Side-chain swaps in an antibody Fv directed at a Streptomyces DUF3426 protein

An arginine flanked along its strand by acidic residues is the most distinctive feature of this site on the DUF3426 domain-containing protein from Streptomyces. Loops from both chains of the starting antibody Fv gather around it. All structures and binding outcomes here are computed predictions, and none has been measured.

Target sequence: MSRTRKGPGRRARAAGVVTAAVLALTAGCAEEDVPPDAASAAEEVKEELREIRDGIVATGDVDVRGTEIDDEGRAVAELAVANSGDETDSYAIQVNFHDGNGDLADVVLVTVSSVAPGDTVRATARSHLDLPERTTAEAVMAVRH

Starting Fv: VH: QVQLQESGPGLVKPSETLSLTCTVSGFIVGDHEWHWVRQAPGKGLEWLGVIGVSGSTYYNTPFTSRLTISVDTSKNQFSLKLSSVTAADTAVYYCARDRLGALAHWGQGTLVTVSS VL: EIVLTQSPDFQSVTPKEKVTITCRASQSVEDYLHWYQQKPDQSPKLLIKHASQLASGIPSRFSGSGSGTDFTLTINSLEAEDAATYYCQQSYLLLSTFGQGTKLEIK

Modelled complex:
Amino acid sequence: MSRTRKGPGRRARAAGVVTAAVLALTAGCAEEDVPPDAASAAEEVKEELREIRDGIVATGDVDVRGTEIDDEGRAVAELAVANSGDETDSYAIQVNFHDGNGDLADVVLVTVSSVAPGDTVRATARSHLDLPERTTAEAVMAVRH
Amino acid sequence: QVQLQESGPGLVKPSETLSLTCTVSGFIVGDHEWHWVRQAPGKGLEWLGVIGVSGSTYYNTPFTSRLTISVDTSKNQFSLKLSSVTAADTAVYYCARDRLGALAHWGQGTLVTVSS
Amino acid sequence: EIVLTQSPDFQSVTPKEKVTITCRASQSVEDYLHWYQQKPDQSPKLLIKHASQLASGIPSRFSGSGSGTDFTLTINSLEAEDAATYYCQQSYLLLSTFGQGTKLEIK
């Protein structure tokens, strides 16, 4: 098994280099700051979504408007969040980043507080890692509460 | 080198439709978000609307019944149509490119006069 | 709708002085507040993005500060070419709005 993603990173660990891999090492603090790979990031986000009390699935309220690379090399997905309900709600959104080959490269949780009915609010999802210019993003789950 | 250039008739009669095109070079029009902004003579900037990568549009409230923004990927252009114009629609019209919420690139603007 | 109110509407200023212009939003826009400069007969030009980030190619005498509802554009040592009208813009809501503008003239 070695390095199928840029991530496994051990990221840093590793295995013949890489680069930018900002990697993790095994220190617990390092892993707490940056998940060691995309699958671990996905699991952390899914766990946080499951803990939301009284949440309503609202993935259709989120539009991913595009993705760019910021000046520090991270991918930033632009989101539009439109509350389809009739009360002001907060949102928790799982955003997946895919690299130019379509492989899952990162997963982040975005929270947006107090979106009133009828408003469409801009939000951003920023990757934990530097990602290439052709990175795309998808909002795969959203919960309002 | 990014360039945005507005084009269209400079004179439009009242009650007709104002139609403008923004020609884009340096970016692929389907990969970005695009805005229209106008400025009546001697007045401030007025935001008209935006079209996103998905083709979704958001229009300023007074214009929701009259304004259409669309993209033509084959010509690398996006456009504005504003129906039922009056003299109050006389303005310089700008196209602009959105980057992370800021309007980073602007066209040179084109004056459209609505004359009865 | 989020209304942006700029102050002052107009200011006549001596070169080399510090100038501040404020923008107040009717509700929080977080840091989705941007500043533009427009000289006569020209297109607007982005100066400051996201409240405090200097746009590419803009001189360091320009700076921005604030978050939420209260924002300030500062020109630390005014130069003659800074005579222009300045606008703030919020992009927190997709329904974006501009402030009414602040015109600076040089004495």

The prefixes H: and L: mark the binder's heavy and light chains, while target residues, such as that arginine, R65, have no prefix. Numbering is sequential along each chain and follows no antibody scheme. Each variant is built on the template, the best design so far, and compared with it.

1. The swaps are H:G52Q and L:L94V. H:G52 in CDR-H2 only grazes R65, while L:L94 in CDR-L3 rests against R65, A80, T120 and R122 and shares a backbone hydrogen bond with T120. The change seems to hurt predicted binding greatly, and the template stays. H:Q52 presses on R65, L:V94 keeps only its T120 contacts, and the Fv shifts. Crowding by glutamine and the shorter reach of valine could each disturb the fit around R65.

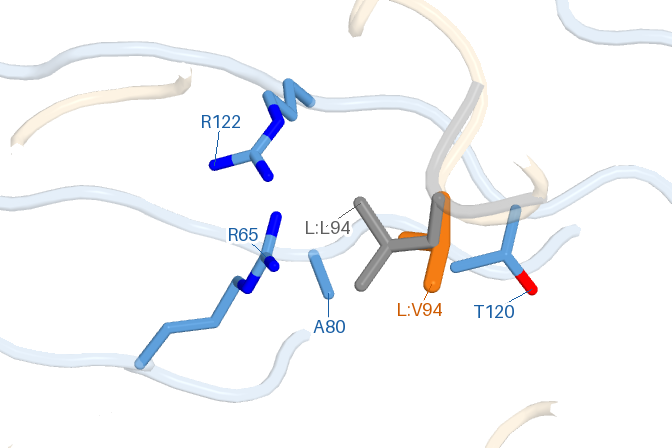
L:L94V is shown with R65, A80, T120 and R122, with the old side chain in gray, the new one in orange and target residues in blue. Throughout, dashed lines are the polar contacts of just the one model drawn; only those that persist from model to model count as bonds in the text.

2. This variant pairs H:I28P, at a CDR-H1 position with no lasting target contact, with H:G101S, where the CDR-H3 glycine brushes R122. Binding holds about steady, per model, and neither swap is kept. H:P28 remains out of contact and H:S101 still only brushes R122, although H:L100 loses its packing against E78. Both positions appear to contribute little in this setting.

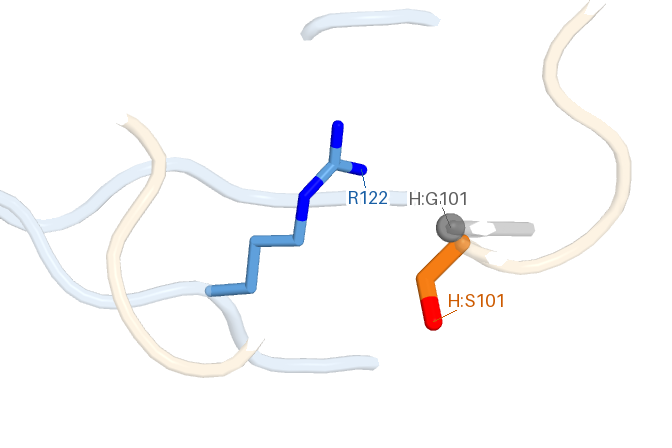
H:G101S is shown beside R122.

3. H:R99Y is combined with H:G101S in CDR-H3. H:R99 forms a salt bridge with E68 and a hydrogen bond to the I69 backbone, and H:G101 lightly touches R122. The variant shows much better predicted binding and becomes the template, carrying both swaps forward. H:Y99 lies against E68 and keeps the bond to I69, H:S101 packs against R122, and H:L100 trades E78 for E68 and D70. Since the serine made no evident difference in variant 2, tyrosine is the likelier cause. Its ring may fit this acidic stretch better than a flexible arginine does, despite giving up a charge pair.

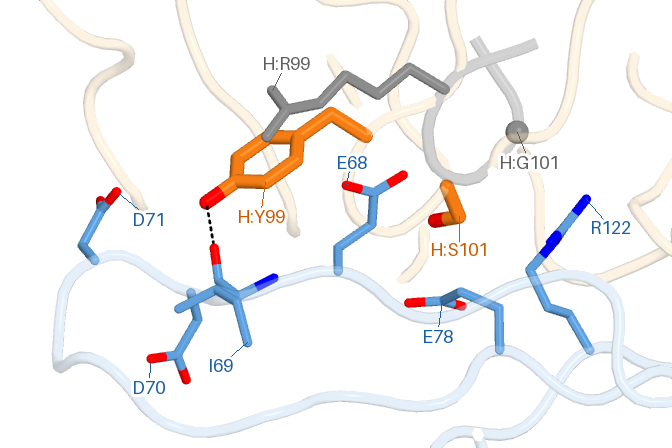
H:R99Y and H:G101S are shown with E68, I69, D70, D71, E78 and R122.

4. H:S56D and H:Y58D put acidic side chains into CDR-H2, where H:S56 hydrogen-bonds to R65 through its backbone and H:Y58 lies against R65 and T120. The change seems to hurt modelled binding and is not kept. H:D58 forms a salt bridge with R65, but H:D56 sits near the like charge of D63. The H:V53 backbone bond with R65 and the H:S54 bond to D63 both disappear. Repulsion and loss of the ring may together outweigh the new salt bridge.

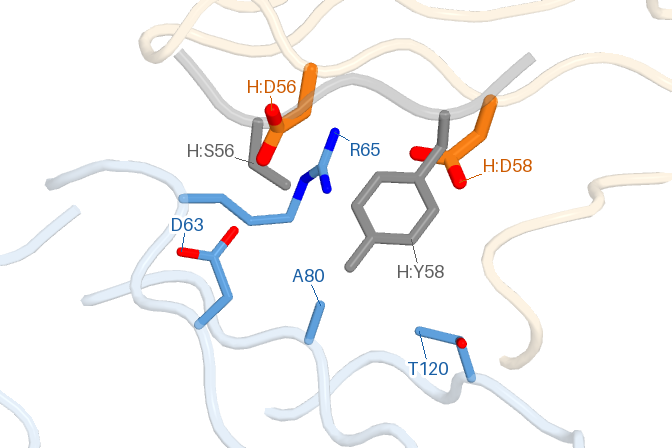
H:S56D and H:Y58D are shown with D63, R65, A80 and T120.

5. H:Y58W enlarges the ring that covers R65 and T120, and L:L93V shortens a CDR-L3 side chain resting on D119. Binding drops sharply, per model, so the template stands. H:W58 keeps R65 but loses T120, L:V93 only skims D119, T120 and V121, and the hydrogen bonds of H:S54 and H:S56 are lost. The larger ring may displace CDR-H2 while valine leaves a gap, but their effects cannot be separated.

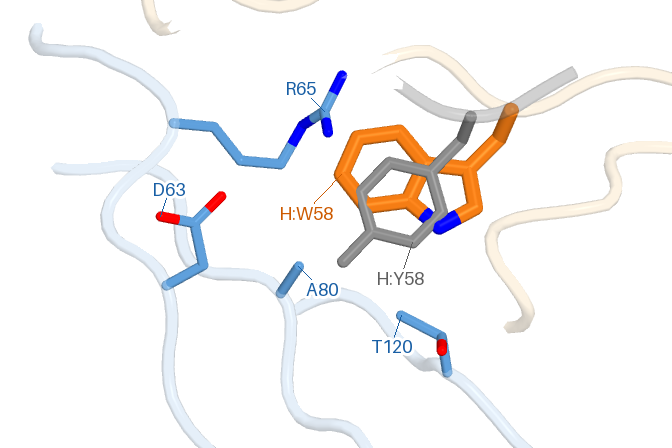
H:Y58W is shown with D63, R65, A80 and T120.

6. The swaps are H:L100H and L:Y92V. H:L100 packs against E68, D70 and V76, while L:Y92 covers V121 and pairs its backbone with that of R122. The variant shows much poorer predicted binding and is set aside. The Fv cannot be placed reliably on the target, so no new contacts can be described. Both old residues cover a target valine, and a polar histidine or a much smaller side chain may do that poorly.

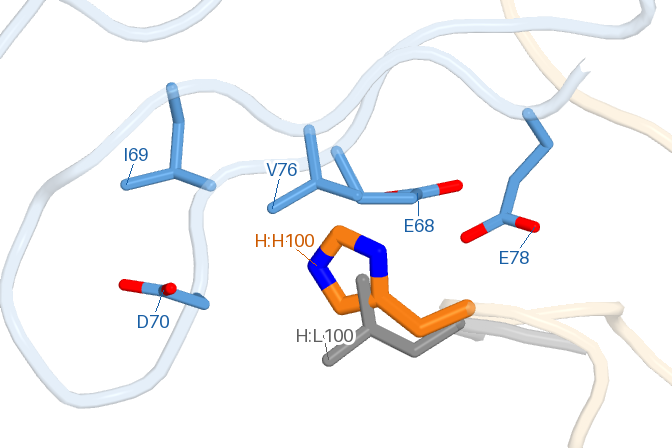
H:L100H, with the variant laid onto the template's pose, is shown with E68, I69, D70, V76 and E78.

7. H:G30S alters a CDR-H1 position without a stable target contact, and H:Y99R restores arginine where tyrosine meets E68 and the I69 backbone. The change seems to hurt computed binding greatly, and the template is retained. H:S30 makes no lasting contact. H:R99 keeps the I69 bond and forms a salt bridge with D71, while H:S54 and H:S56 lose their hydrogen bonds. Together with variant 3, this suggests that ring packing is worth more than a complementary charge at this position.

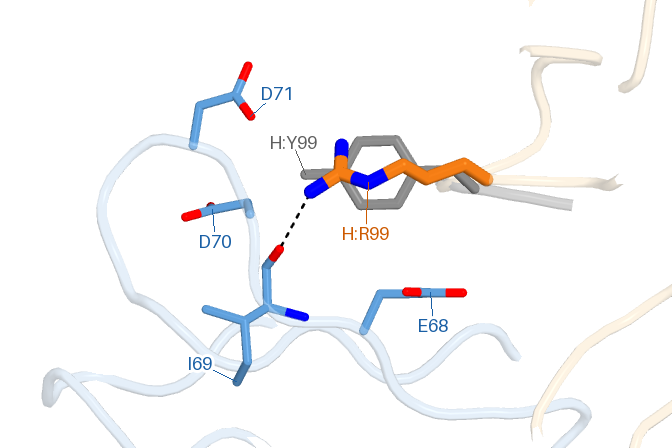
H:Y99R is shown with E68, I69, D70 and D71.

8. L:Y32F and L:Y92F each remove a hydroxyl. L:Y32 in CDR-L1 rests on R122 and T124, and L:Y92 contacts V121 and the R122 backbone. Binding is essentially level, per model, and the template keeps its tyrosines. L:F32 loses T124 but holds R122, and L:F92 reproduces the old contacts. The rings and backbone therefore seem to matter more than the hydroxyls.

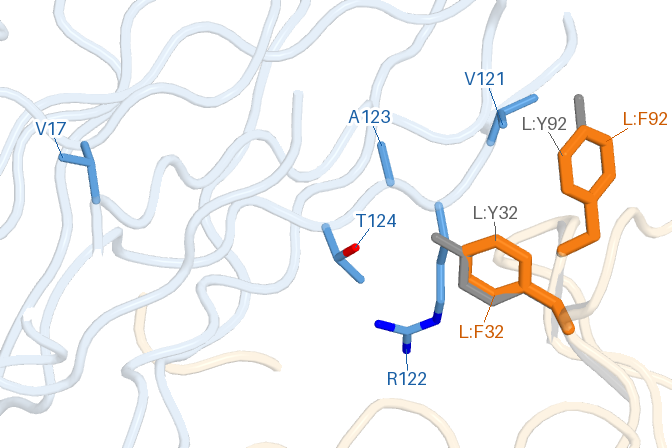
L:Y32F and L:Y92F are shown with V121, R122, A123 and T124.

9. L:L93K and L:L95P replace leucines in CDR-L3, the first lying against D119 and the second making no steady contact. The variant shows better predicted binding, and both swaps enter the template. L:K93 packs along D119 and V121 and forms a salt bridge with D119, although H:L100, H:S101 and L:L94 each lose some packing. Lysine plausibly suits this spot because its hydrocarbon stem can cover the valine while its charged tip meets the aspartate. L:P95 stays off the target but may stiffen the loop, so neither swap can take sole credit.

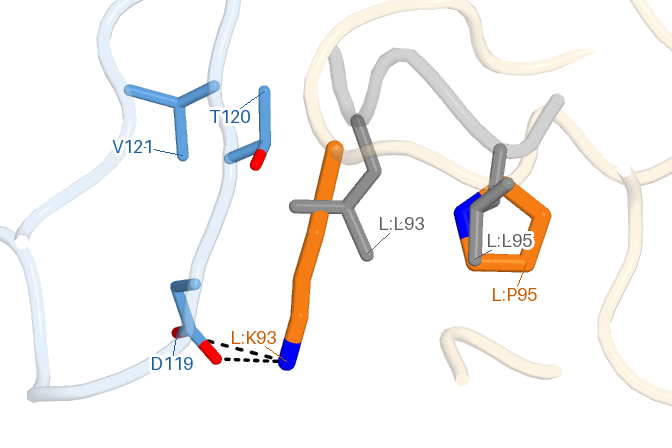
L:L93K and L:L95P are shown with D119, T120 and V121.

10. H:G52N and H:S54Y add bulk to CDR-H2, where the glycine grazes R65 and the serine hydrogen-bonds to D63. The change seems to hurt predicted binding severely and is discarded. H:N52 bonds to D63 and contacts R65, and H:Y54 lies on V64. However, the Fv shifts, H:S56 loses its bond to R65 and H:Y58 leaves T120. The loop probably cannot house the added atoms in its former position.

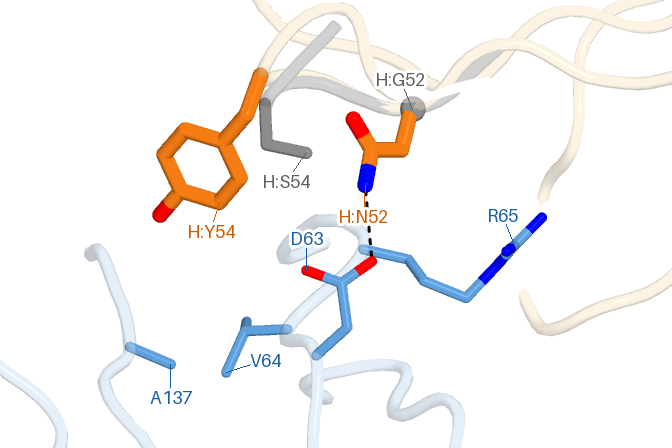
H:S54Y and H:G52N are shown with D63, V64 and R65, with the template laid onto the variant's pose.

11. The swaps are H:S56E and H:T57V. H:S56 bonds to R65 through its backbone, and H:T57 makes only glancing contact with R65. Binding holds roughly steady, per model, and the template is unchanged. H:E56 keeps the backbone bond and lies against D63, while H:V57 remains marginal. A negative charge is thus tolerable here, perhaps because glutamate can turn its charge away from D63 more easily than the aspartate of variant 4. Alternatively, that earlier loss may stem mainly from H:Y58D.

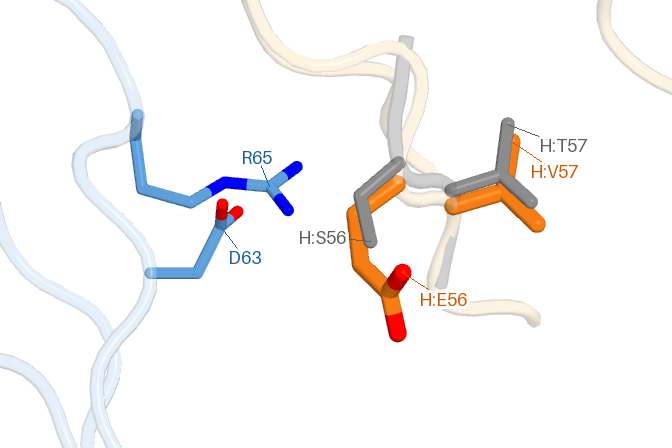
H:S56E and H:T57V are shown with D63 and R65.

12. H:E33L and H:S54F replace polar residues with hydrophobic ones. H:E33 in CDR-H1 lies against R65 and forms salt bridges with R65 and R122, and H:S54 bonds to D63. The variant shows poorer modelled binding and is not adopted. H:L33 retains only the packing against R65, H:F54 hardly reaches V64, and H:S56 takes up a bond to D63. Removing the arginines' shared counter-charge is a likely cost, though the lost serine may also count.

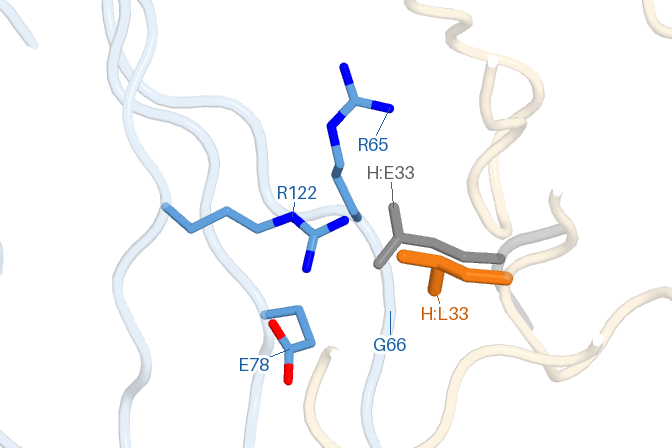
H:E33L is shown with R65, G66, E78 and R122.

13. H:G52Y replaces the glycine beside R65, and H:L100Q replaces the leucine resting on D70 and V76. The change seems to hurt predicted binding, so the template remains. H:Y52 packs against D63, R65 and A80, but H:S56 and H:Y58 lose the same contacts as in variant 10. H:Q100 only skims D70, D71 and E78, and the salt bridge from framework residue L:K49 to D71 breaks. Crowding in CDR-H2 and the uncovering of V76 are both plausible causes.

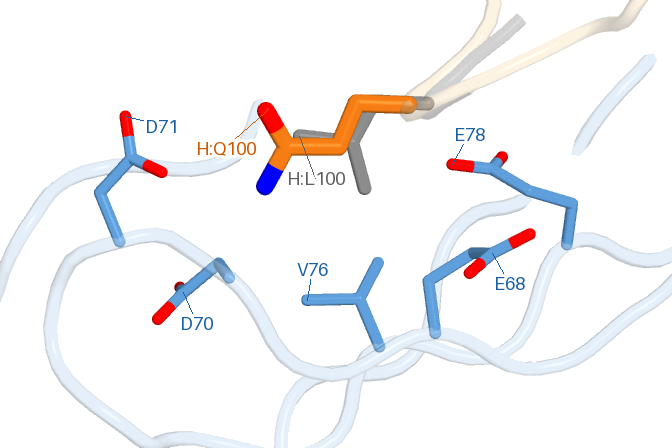
H:L100Q is shown with E68, D70, D71, V76 and E78.

14. This variant joins H:E33Y with H:V53N. H:E33 bridges R65 and R122, while H:V53 packs against R65 and G66 and pairs its backbone with that of R65. Binding drops steeply, per model, and neither swap is kept. No dependable arrangement of the complex emerges, so contacts cannot explain the result. Loss of the glutamate's charge would fit with variant 12, but the asparagine may contribute.

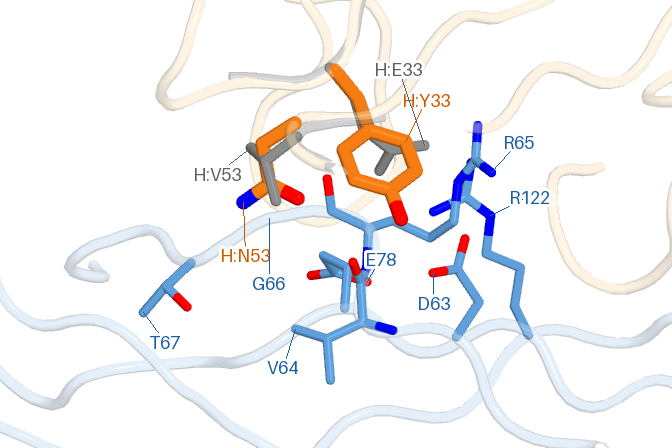
H:E33Y and H:V53N, with the variant laid onto the template's pose, are shown with D63 through T67, E78 and R122.

15. H:G30S, at a position that does not engage the target, accompanies H:V53T, where valine lies on R65 and G66 and bonds to the R65 backbone. The variant shows about unchanged predicted binding, and the template stays. H:T53 preserves those contacts and adds a hydrogen bond to the R65 backbone, with no evident benefit. Threonine probably substitutes well because it shares valine's branched shape. H:S30 again stays clear, which supports attributing the loss in variant 7 to H:Y99R.

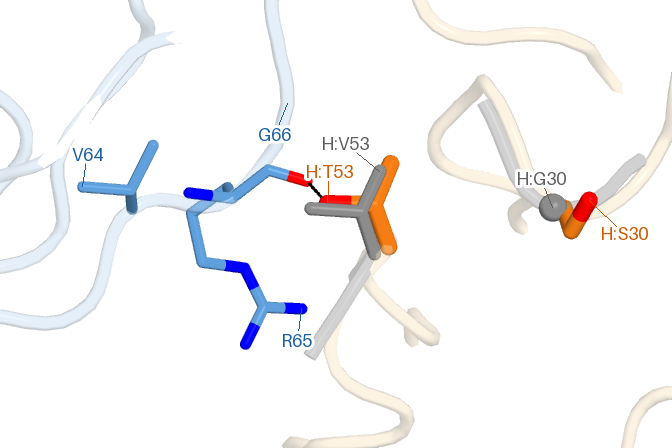
H:V53T and H:G30S are shown with V64, R65 and G66.

16. The swaps are H:S56N and L:S91A. The heavy-chain serine bonds to R65 through its backbone, and the light-chain serine just brushes R122. The change seems to do little to computed binding and is not carried forward. H:N56 keeps the backbone bond and adds packing and a hydrogen bond to D63, H:Y58 gains contact with R65 and A80, and L:A91 stays peripheral. The added contacts bring no clear gain, possibly because the polar groups merely exchange water for a protein partner.

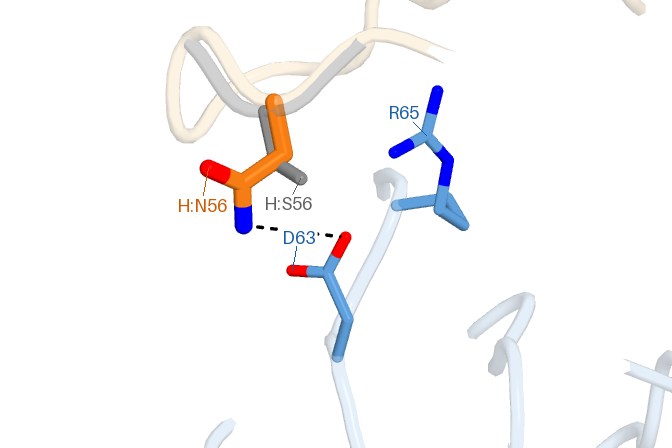
H:S56N is shown with D63 and R65.

The best design overall is variant 9, which carries H:R99Y, H:G101S, L:L93K and L:L95P. It is predicted to bind far better than the starting Fv, and its interface is modelled with confidence.

Final Fv: VH: QVQLQESGPGLVKPSETLSLTCTVSGFIVGDHEWHWVRQAPGKGLEWLGVIGVSGSTYYNTPFTSRLTISVDTSKNQFSLKLSSVTAADTAVYYCARDYLSALAHWGQGTLVTVSS VL: EIVLTQSPDFQSVTPKEKVTITCRASQSVEDYLHWYQQKPDQSPKLLIKHASQLASGIPSRFSGSGSGTDFTLTINSLEAEDAATYYCQQSYKLPSTFGQGTKLEIK

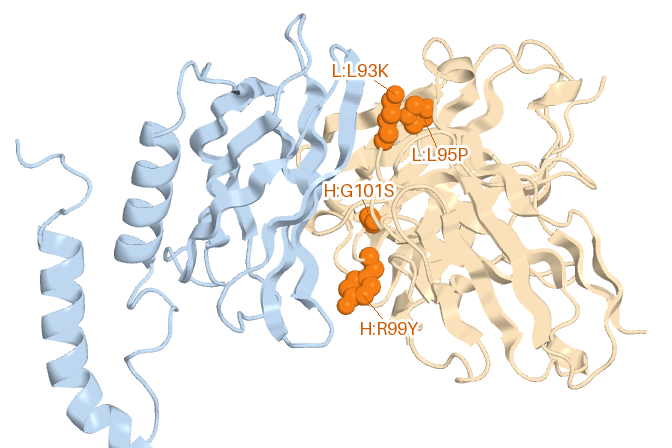
The final complex is shown with the target in pale blue, the binder in pale orange and the side chains that differ from the start as orange spheres.

The predictions favor a binder that hydrogen-bonds to the backbone of the target's strands and places charges selectively. H:V53 pairs with the backbone of R65, and L:Y92 and L:L94 with those of R122 and T120. Acidic H:E33 meets R65 and R122, and H:D98 also meets R122. Basic H:R97, L:K49 and L:K93 meet E68, D71 and D119, respectively. Of these, H:R97, H:D98 and L:K49 are never varied, and the benefit of L:K93 is seen only alongside L:P95.

The clearest predicted preference is for tyrosine over arginine at H:99, even among acidic target residues. The favored designs also have leucine at H:100 and L:94, glycine at H:52, serine at H:54 and tyrosine at H:58. Valine or threonine serves at H:53, tyrosine or phenylalanine at L:32 and L:92, and serine, asparagine or glutamate at H:56. Although paired swaps leave individual causes uncertain, the predictions argue against adding bulk at H:52 or H:54, removing the charge at H:33, making H:100 polar, or trimming L:92, L:93 or L:94 to valine. They favor preserving the fit around R65 over adding contacts that disturb it.